The starting design was an antibody Fv directed at a bacterial HTH HARE-type domain-containing protein. Every structure and binding outcome here came from computational prediction, and none was measured in an assay.

Target sequence: MYAKTEAAYLILKDYKKPLHVREIIRIALANGMFETKGKTPELSLSASIYSENKLRTQKGESLRFCRIGKETWGLIEWGLEPIKPKVSKWVRRG

Starting design: VH: EVQLQESGPSLVKPSQTLSLTCSVTGDSSIFIAWSWIRKFPGNKLEYMGYIGYRDYTKYHPSLKSRISITRDTSKNQHYLQLSSVTTEDTATYYCANILLDYWGEGTLVTVSA VL: DIVLTQSPATLSVTPGDSVSLSCRASQSISDDLHWYQQKSHESPRLLIKYASTRVSGIPSRFSGSGSGTDFTLSINSVETEDFGMYFCQQDKSSPWTFGGGTKLEIK

Modelled complex:
Amino acid sequence: MYAKTEAAYLILKDYKKPLHVREIIRIALANGMFETKGKTPELSLSASIYSENKLRTQKGESLRFCRIGKETWGLIEWGLEPIKPKVSKWVRRG
Amino acid sequence: EVQLQESGPSLVKPSQTLSLTCSVTGDSSIFIAWSWIRKFPGNKLEYMGYIGYRDYTKYHPSLKSRISITRDTSKNQHYLQLSSVTTEDTATYYCANILLDYWGEGTLVTVSA
Amino acid sequence: DIVLTQSPATLSVTPGDSVSLSCRASQSISDDLHWYQQKSHESPRLLIKYASTRVSGIPSRFSGSGSGTDFTLSINSVETEDFGMYFCQQDKSSPWTFGGGTKLEIK
């Protein structure tokens, strides 16, 4: 079984195009990549993606997921240039 | 580019089992689930079911007693079997991915004595 | 099963006309309604997903609207390549079902 954001990453990488959250869920469930125990699997997946993005931002790490539209996600790595962490300084008051 | 191609007999006798193969070529995904759809004379479309990773399947309730969808990952093929066919099973059969945005060319199967 | 009723069964138009195709669901399907085109001797082609989202590569003259039970596919300024069959499809509830189709033909 996969964590929800790992399933989403692998599915997007395999399909090579932006997908709606409901499409990601359908593919994941049909392929046994994770199971849903709640009634709102699309909300759970969305929350997991936002949580990963928030955590990576807090740690200064490159994001994997890019919101392309309403409930639609793609991969940052598709943006013609790989996004790599840089050694950089945050200026909080400046 | 992903391509899907159906193959199998074009003529099947009543009470026999209809067996079709979908061959997938091109840049195939590991985590794609594959569907079968049929189009009856008169342009009525019916979603028959799918198979996904580790042979997880879901079938149309009206076909559940007669349908089997299987796959061979090493050959990039999926198979449809529909048992106890009648002339009402005459249709063009398509394979597609689960999102129904990639379709095969379709193959006409006629059920006739 | 959710029944999708498409109307009219046939639309006869001249290239350049603008048309609307109707799909009505027997119960609410939210926006889980998708539109397909199928020309003679071709496989179905996905045009619109989730009622109003045009698929990449589909001309902007195609648009979709609606939610719940009433859905519309609109084609502004029909071109000769647009003639063929149009189907709506729902995947809100199993079994997934298709409408009976609308044939768009030259007048």
């Amino acid at each position: 079984m996969y964590a929800k954001t790992e399933a989403a990453y692998l599915i997007l990488k395999d399909y090579k195009k932006p997908l709606h959250v409901r499409e990601i869920i359908r593919i994941a469930l049909a392929n046994g990549m994770f199971e849903t125990k709640g009634k709102t699997p699309e909300l759970s997946l969305s929350a997991s993606i936002y949580s990963e993005n928030k955590l990576r931002t807090q740690k200064g790490e490159s994001l994997r997921f890019c919101r392309i539209g309403k409930e639609t996600w793609g991969l940052i790595e598709w943006g013609l240039e790989p996004i790599k962490p840089k050694v950089s300084k945050w200026v909080r008051r400046g | 580019e992903v391509q899907l191609q159906e193959s199998g007999p074009s003529l099947v006798k009543p009470s026999q089992t209809l067996s079709l193969t979908c061959s997938v070529t091109g840049d195939s995904s590991i985590f794609i689930a594959w569907s079968w759809i049929r189009k009856f004379p008169g342009n009525k479309l019916e979603y028959m079911g799918y198979i996904g990773y580790r042979d997880y399947t879901k079938y149309h309730p009206s076909l559940k007693s007669r349908i089997s969808i299987t796959r061979d990952t090493s050959k990039n093929q999926h198979y449809l079997q529909l048992s106890s066919v009648t002339t009402e099973d005459t249709a063009t059969y398509y394979c597609a991915n689960i999102l129904l945005d990639y379709w095969g060319e379709g193959t006409l199967v006629t059920v006739s004595a | 099963d959710i029944v999708l009723t498409q109307s009219p069964a046939t639309l006869s138009v001249t290239p350049g006309d603008s048309v609307s195709l109707s799909c009505r669901a027997s119960q609410s399907i939210s926006d889980d309604l998708h539109w397909y085109q199928q020309k003679s001797h071709e496989s179905p082609r996905l045009l619109i997903k989730y009622a109003s989202t045009r698929v990449s590569g589909i001309p902007s003259r195609f648009s979709g609207s609606g939610s719940g039970t009433d859905f519309t596919l609109s084609i502004n300024s029909v071109e000769t390549e647009d003639f063929g069959m149009y189907f709506c499809q729902q995947d809100k509830s199993s079994p997934w079902t298709f409408g009976g189709g609308t044939k768009l033909e030259i007048k």

Heavy- and light-chain residues carry the prefixes H: and L:, and target residues carry none. Numbering runs sequentially along each chain.

The Fv sat against a largely helical surface. H:Phe31 lay against Leu10, Asp14 and Met33, while its backbone hydrogen-bonded to Asp14 and Asn31. H:Leu99 rested on Tyr15, Glu23 and Ile27, and H:Tyr50 on Ala30. The light chain supplied salt bridges: L:Asp31 and L:Asp32 to Arg22, L:Lys49 to Glu23, and L:Asp91 to Arg26. Each new design was built on the best so far, called the parent.

## Design 1: H:Ala33 and L:Trp96

With serine in place of H:Ala33 and tyrosine in place of L:Trp96, computed binding was essentially unaltered. Serine added a hydrogen bond to Asn31, which alanine had only grazed, but the smaller tyrosine ring gave up most of tryptophan's contact with Arg26. H:Tyr56 also left Ala30. Gain and loss may have cancelled, and the parent stayed.

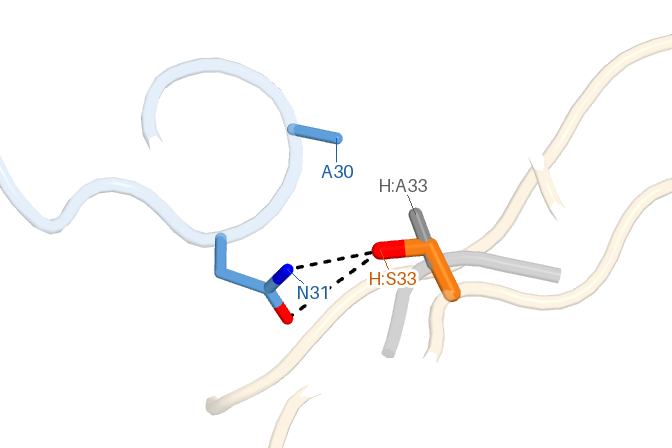
Serine in place of H:Ala33 beside Ala30 and Asn31, with the old side chain gray, the new one orange and target residues blue. Throughout, dashed lines are the polar contacts of just the one model drawn; the text goes by what most predictions agree on, which may be fewer bonds.

## Design 2: H:Tyr56 and H:Leu99

Versus the parent, the design with phenylalanine in place of H:Tyr56 and glycine in place of H:Leu99 was predicted to be a far weaker binder. It could not be placed reliably on the target. Phenylalanine kept the ring that had met Ala30, whereas glycine removed the whole side chain lying against Tyr15, Glu23 and Ile27, making it the likelier cause. Neither was kept.

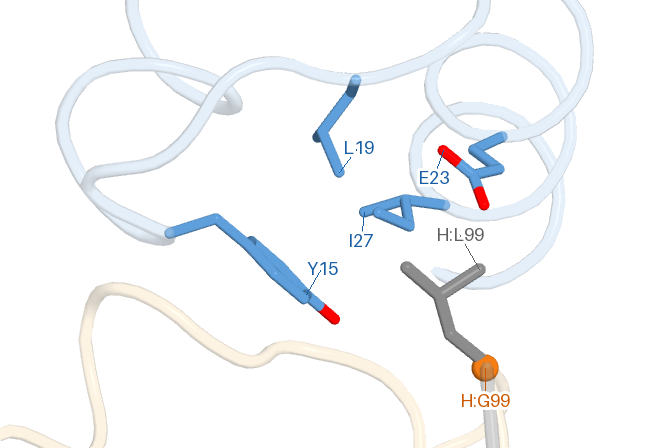
Glycine in place of H:Leu99, overlaid on the parent's pose near Tyr15, Glu23 and Ile27.

## Design 3: H:Phe31 and H:Leu99

Histidine in place of H:Phe31 and threonine in place of H:Leu99 made the Fv bind far worse in the model. No dependable arrangement emerged. Both replacements put smaller, more polar groups against partly hydrophobic surfaces, at Leu10 and Met33 and at Tyr15 and Ile27. Either could have been responsible, and both were dropped.

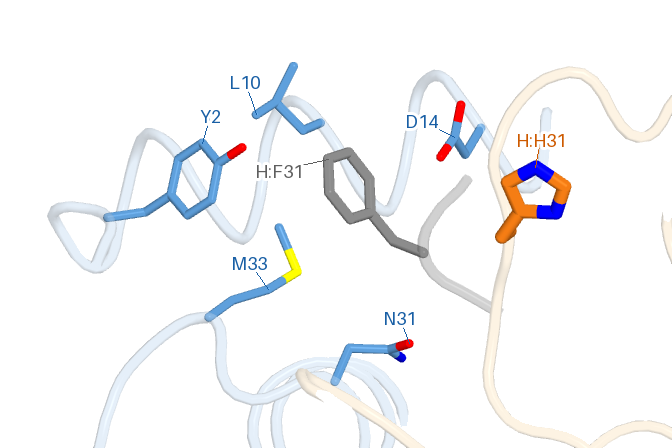
Histidine in place of H:Phe31, overlaid on the parent's pose near Leu10, Asp14 and Met33.

## Design 4: H:Tyr50 and H:Gly52

Serine in place of H:Tyr50 and alanine in place of H:Gly52 were expected to lower affinity sharply. The binding position became uncertain. Serine removed the ring that had covered Ala30, and alanine added a methyl group where glycine had skirted Ala30 and Asn31. A gap, crowding or both might explain the result. The parent remained.

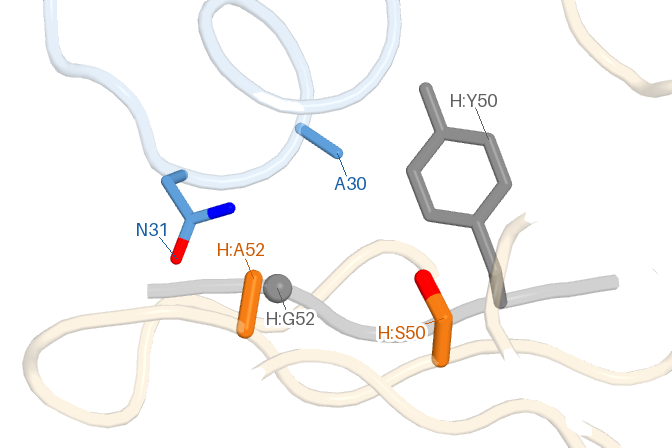
Serine in place of H:Tyr50 and alanine in place of H:Gly52, with Ala30 and Asn31.

## Design 5: H:Gly52 and L:Asp31

With methionine in place of H:Gly52 and tyrosine in place of L:Asp31, the Fv was predicted to stick much less tightly. Again the model found no trustworthy placement. Methionine may have been too bulky so near Ala30 and Asn31, and neutral tyrosine could not reproduce the salt bridge to Arg22. Both were discarded.

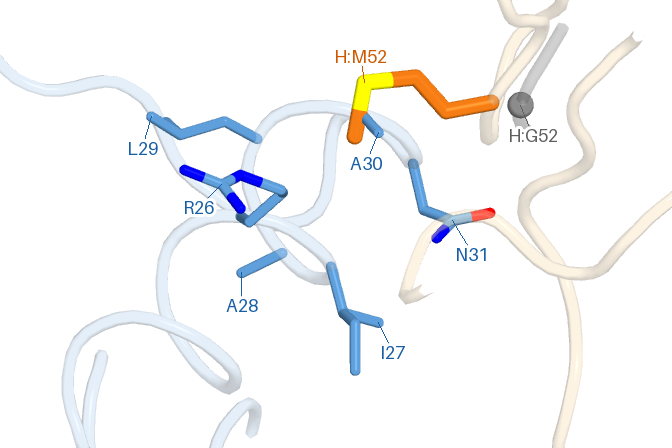
Methionine in place of H:Gly52, overlaid on the parent's pose near Ala30 and Asn31.

## Design 6: H:Tyr50 and L:Tyr50

The design with isoleucine in place of H:Tyr50 and glutamate in place of L:Tyr50 was modelled as a far worse binder than the parent. Its contacts could not be assigned with confidence. It lacked both the ring over Ala30 and the ring against His20, Arg22 and Glu23, and the new glutamate may have been repelled by Glu23. The parent stood.

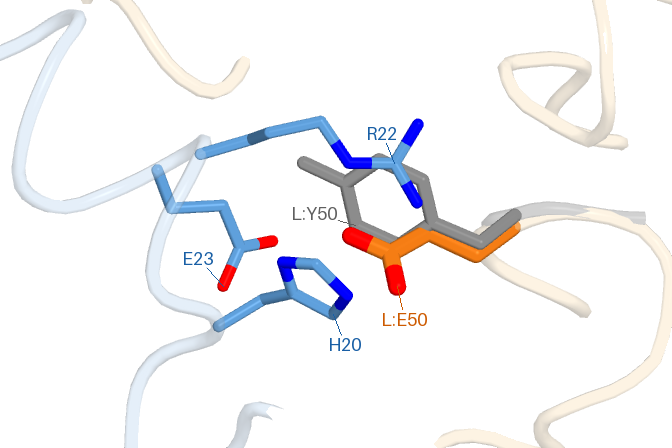
Glutamate in place of L:Tyr50, overlaid on the parent's pose near His20, Arg22 and Glu23.

## Design 7: H:Ser29 and H:Ile32

With tyrosine in place of H:Ser29 and phenylalanine in place of H:Ile32, computed binding was tighter. Position 29 traded a hydrogen bond to Asp14 for close contact with the same residue. Phenylalanine kept isoleucine's contact with Tyr15, and H:Asn97 gained a hydrogen bond to that tyrosine. The broader aromatic side chains plausibly covered this helix better, though their contributions could not be separated. This became the parent.

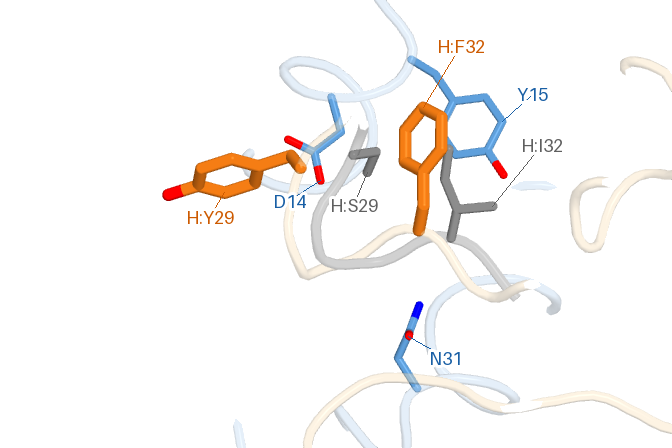
Tyrosine in place of H:Ser29 and phenylalanine in place of H:Ile32, with Asp14 and Tyr15.

## Design 8: H:Ile30 and H:Tyr53

Versus the parent, the design with threonine in place of H:Ile30 and leucine in place of H:Tyr53 was predicted to be the stronger binder. Isoleucine had by now only brushed Asp14 and Asn31, whereas threonine's backbone hydrogen-bonded to Asp14. H:Ser28 also bonded to Asp14 as H:Tyr29 lost contact with it. Leucine preserved both the backbone bond and the close contact with Asn31. The loop may have settled better around Asp14's carboxylate, and both replacements were carried forward.

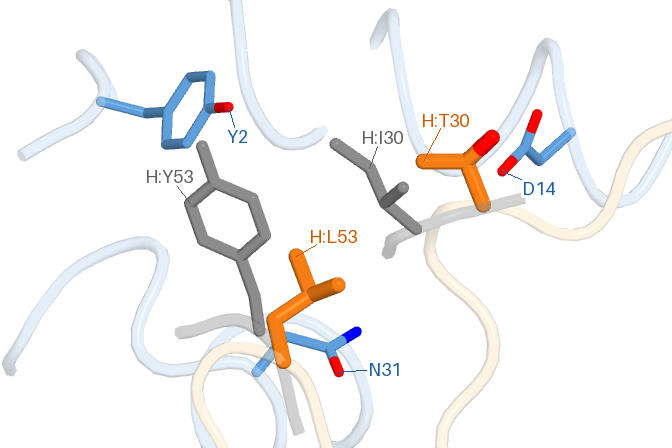
Threonine in place of H:Ile30 and leucine in place of H:Tyr53, with Asp14 and Asn31.

## Design 9: H:Tyr102 and L:Asp31

Proline in place of H:Tyr102 and serine in place of L:Asp31 made the modelled binding worse. Neither new residue held a lasting contact, so the salt bridge to Arg22 vanished along with tyrosine's light touch on Tyr15 and Lys17. H:Asp27 also left Lys16, H:Ser28 left Asp14 and H:Leu99 left Tyr15, perhaps because proline reshaped CDR-H3. The parent was retained.

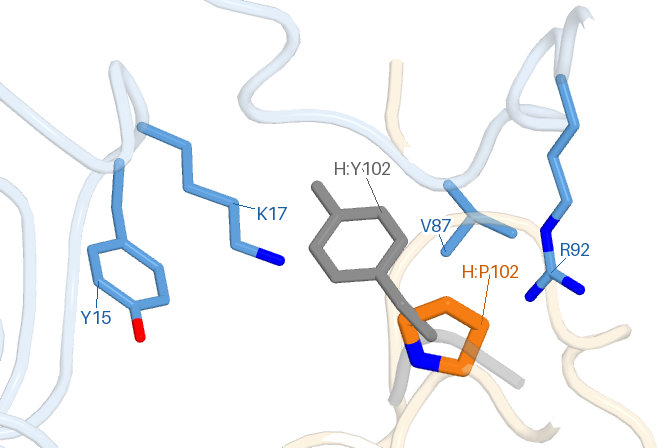
Proline in place of H:Tyr102, with Tyr15 and Lys17.

## Design 10: H:Tyr56 and L:Asp32

Arginine in place of H:Tyr56 and glutamate in place of L:Asp32 were expected to raise affinity. Tyrosine had only skimmed Leu29 and Ala30, while the long arginine lay against Asn31 and Gly32. Glutamate, one carbon longer than aspartate, moved its salt bridge from Arg22 to Arg26, leaving L:Asp31 paired with Arg22. Extra reach at either site may have helped, although L:Tyr50 lost His20. This became the parent.

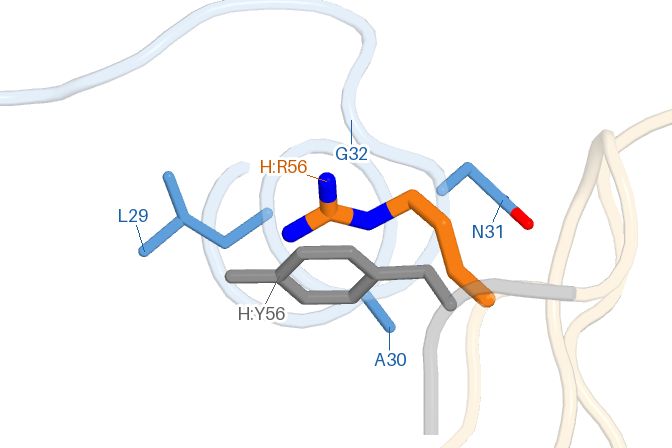
Arginine in place of H:Tyr56, with Ala30, Asn31 and Gly32.

## Design 11: H:Leu99 and H:Asp101

With phenylalanine in place of H:Leu99 and leucine in place of H:Asp101, the Fv was predicted to stick far less tightly. Phenylalanine kept Glu23, Arg26 and Ile27 but lost Tyr15, suggesting that shape mattered as well as hydrophobicity. Leucine gave up aspartate's salt bridge to Lys17 and merely grazed Tyr15. H:Phe32 and L:Lys49 also fitted less closely against Asp14 and Glu23, respectively. Neither replacement was kept.

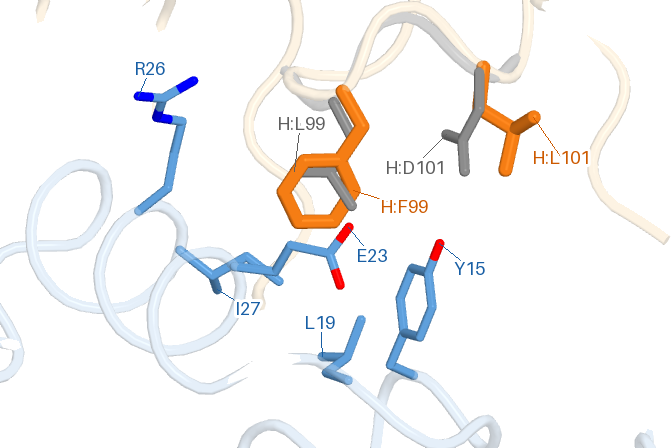
Phenylalanine in place of H:Leu99 and leucine in place of H:Asp101, with the parent overlaid on the new pose near Tyr15, Glu23, Arg26 and Ile27.

## Design 12: H:Arg56 and H:Asn97

The design with aspartate in place of H:Arg56 and aspartate in place of H:Asn97 was modelled as about as good a binder as the parent. Position 56 withdrew from Asn31 and Gly32 and only brushed Ala30, while H:Leu99 and L:Glu32 lost Arg26. However, position 97 turned a by-then faint contact with Tyr15 into a hydrogen bond, and H:Tyr102 settled against that ring. These gains may have offset the losses. The parent stayed.

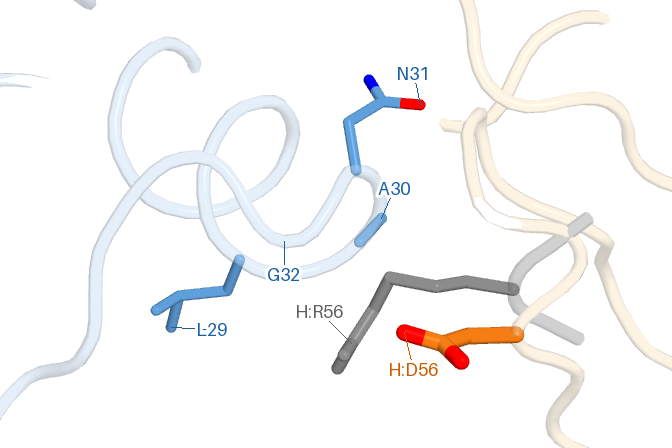
Aspartate in place of H:Arg56, with Ala30, Asn31 and Gly32.

## Design 13: H:Asp101 and L:Trp96

With alanine in place of H:Asp101 and phenylalanine in place of L:Trp96, computed binding was weaker. Phenylalanine still lay against Arg26, but alanine lost the salt bridge to Lys17, making it the more obvious suspect. H:Ser28 and H:Phe32 also lost Asp14. New pairings of H:Glu1 with Lys17, H:Tyr29 with Asp14 and H:Tyr102 with Tyr15 apparently did not compensate. Both replacements were dropped.

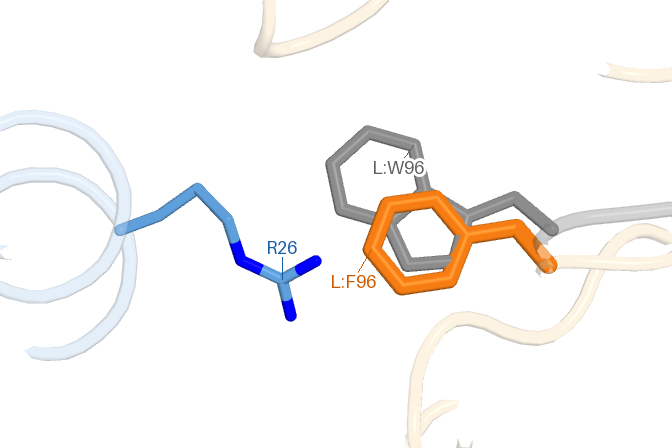
Phenylalanine in place of L:Trp96, with Arg26.

## Design 14: H:Tyr50 and H:Leu99

Versus the parent, the design with phenylalanine in place of H:Tyr50 and glutamate in place of H:Leu99 was predicted to be a much weaker binder. No convincing complex emerged. Glutamate brought a negative charge to leucine's site beside Ile27 and the acidic Glu23, a plausible mismatch. Phenylalanine removed only a hydroxyl from the ring over Ala30, but a cost there could not be excluded. The parent remained.

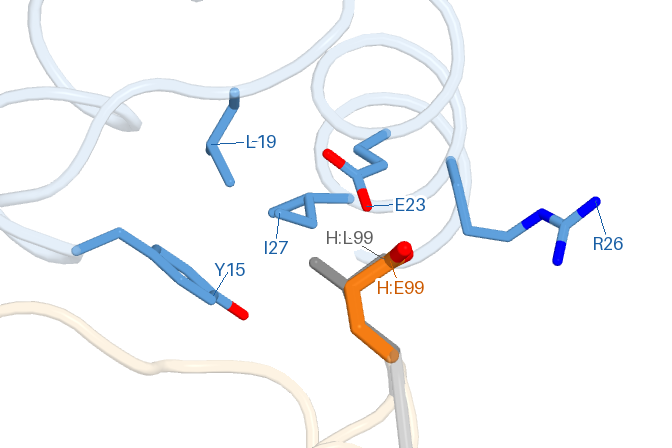
Glutamate in place of H:Leu99, overlaid on the parent's pose near Tyr15, Glu23, Arg26 and Ile27.

## Design 15: H:Phe32 and H:Leu53

Histidine in place of H:Phe32 and proline in place of H:Leu53 made the Fv bind far worse in the model. Histidine left Asp14 and Tyr15, forming a backbone hydrogen bond to Asn31 instead. Proline, which has no backbone NH, still touched Asn31 but lost leucine's hydrogen bond. H:Phe31 lost its bond to Asn31 too, H:Arg56 left that residue, and H:Ser28 left Asp14. New contacts from H:Tyr29 and L:Tyr50 seemingly fell short, and neither replacement was kept.

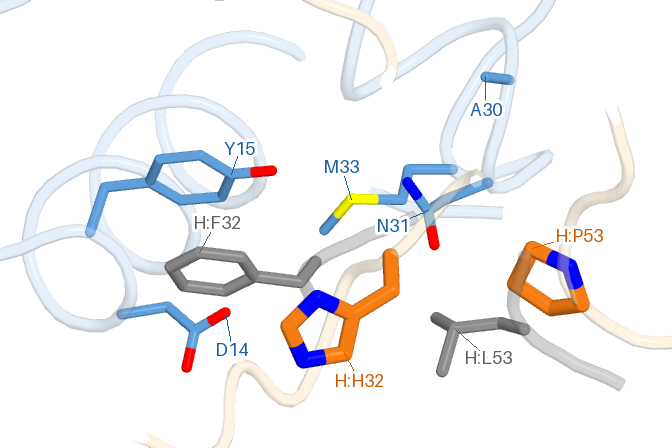
Histidine in place of H:Phe32 and proline in place of H:Leu53, with Asp14, Tyr15 and Asn31.

## The best design and its interface

Design 10 was the best overall, with a confidently modelled interface and far better predicted binding than the start. It carried H:Tyr29, H:Thr30, H:Phe32, H:Leu53, H:Arg56 and L:Glu32.

Final design: VH: EVQLQESGPSLVKPSQTLSLTCSVTGDSYTFFAWSWIRKFPGNKLEYMGYIGLRDRTKYHPSLKSRISITRDTSKNQHYLQLSSVTTEDTATYYCANILLDYWGEGTLVTVSA VL: DIVLTQSPATLSVTPGDSVSLSCRASQSISDELHWYQQKSHESPRLLIKYASTRVSGIPSRFSGSGSGTDFTLSINSVETEDFGMYFCQQDKSSPWTFGGGTKLEIK

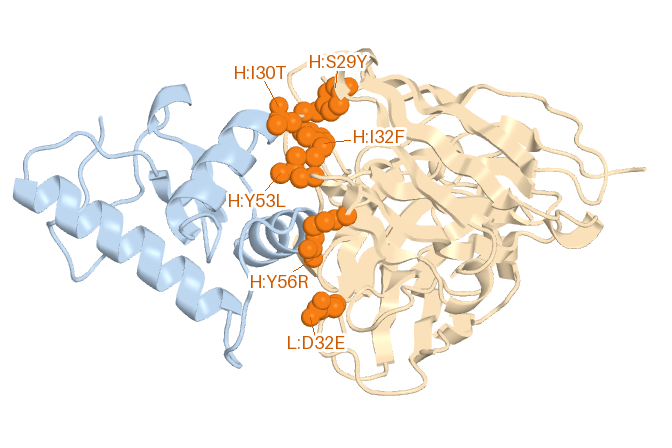
The whole final complex, with the target pale blue, the binder pale orange and side chains that differ from the start as orange spheres.

Because replacements always came in pairs, each positional preference is an inference. The predictions favored a hydrophobic centre: phenylalanine at H:31 against Leu10 and Met33, phenylalanine at H:32 against Tyr15, leucine at H:99 between Tyr15 and Ile27, and tyrosine at H:50 over Ala30. Beside it, they favored hydrogen bonds to Asp14 from H:Ser28 and the backbones of H:30 and H:31, and to Asn31 from the backbones of H:31 and H:53.

Around the edge they favored complementary charges, with acidic side chains at H:101 for Lys17, L:31 for Arg22, and L:32 and L:91 for Arg26, and lysine at L:49 for Glu23. Aromatic rings at L:50 and L:96 lay against the two arginines, while H:56 appeared more tolerant of change.

The predictions argued against replacing H:Leu99 or H:Tyr50, enlarging H:Gly52, putting histidine at H:31 or H:32, introducing proline at H:53 or H:102, placing an acid next to Glu23, and removing the charge at H:101 or L:31.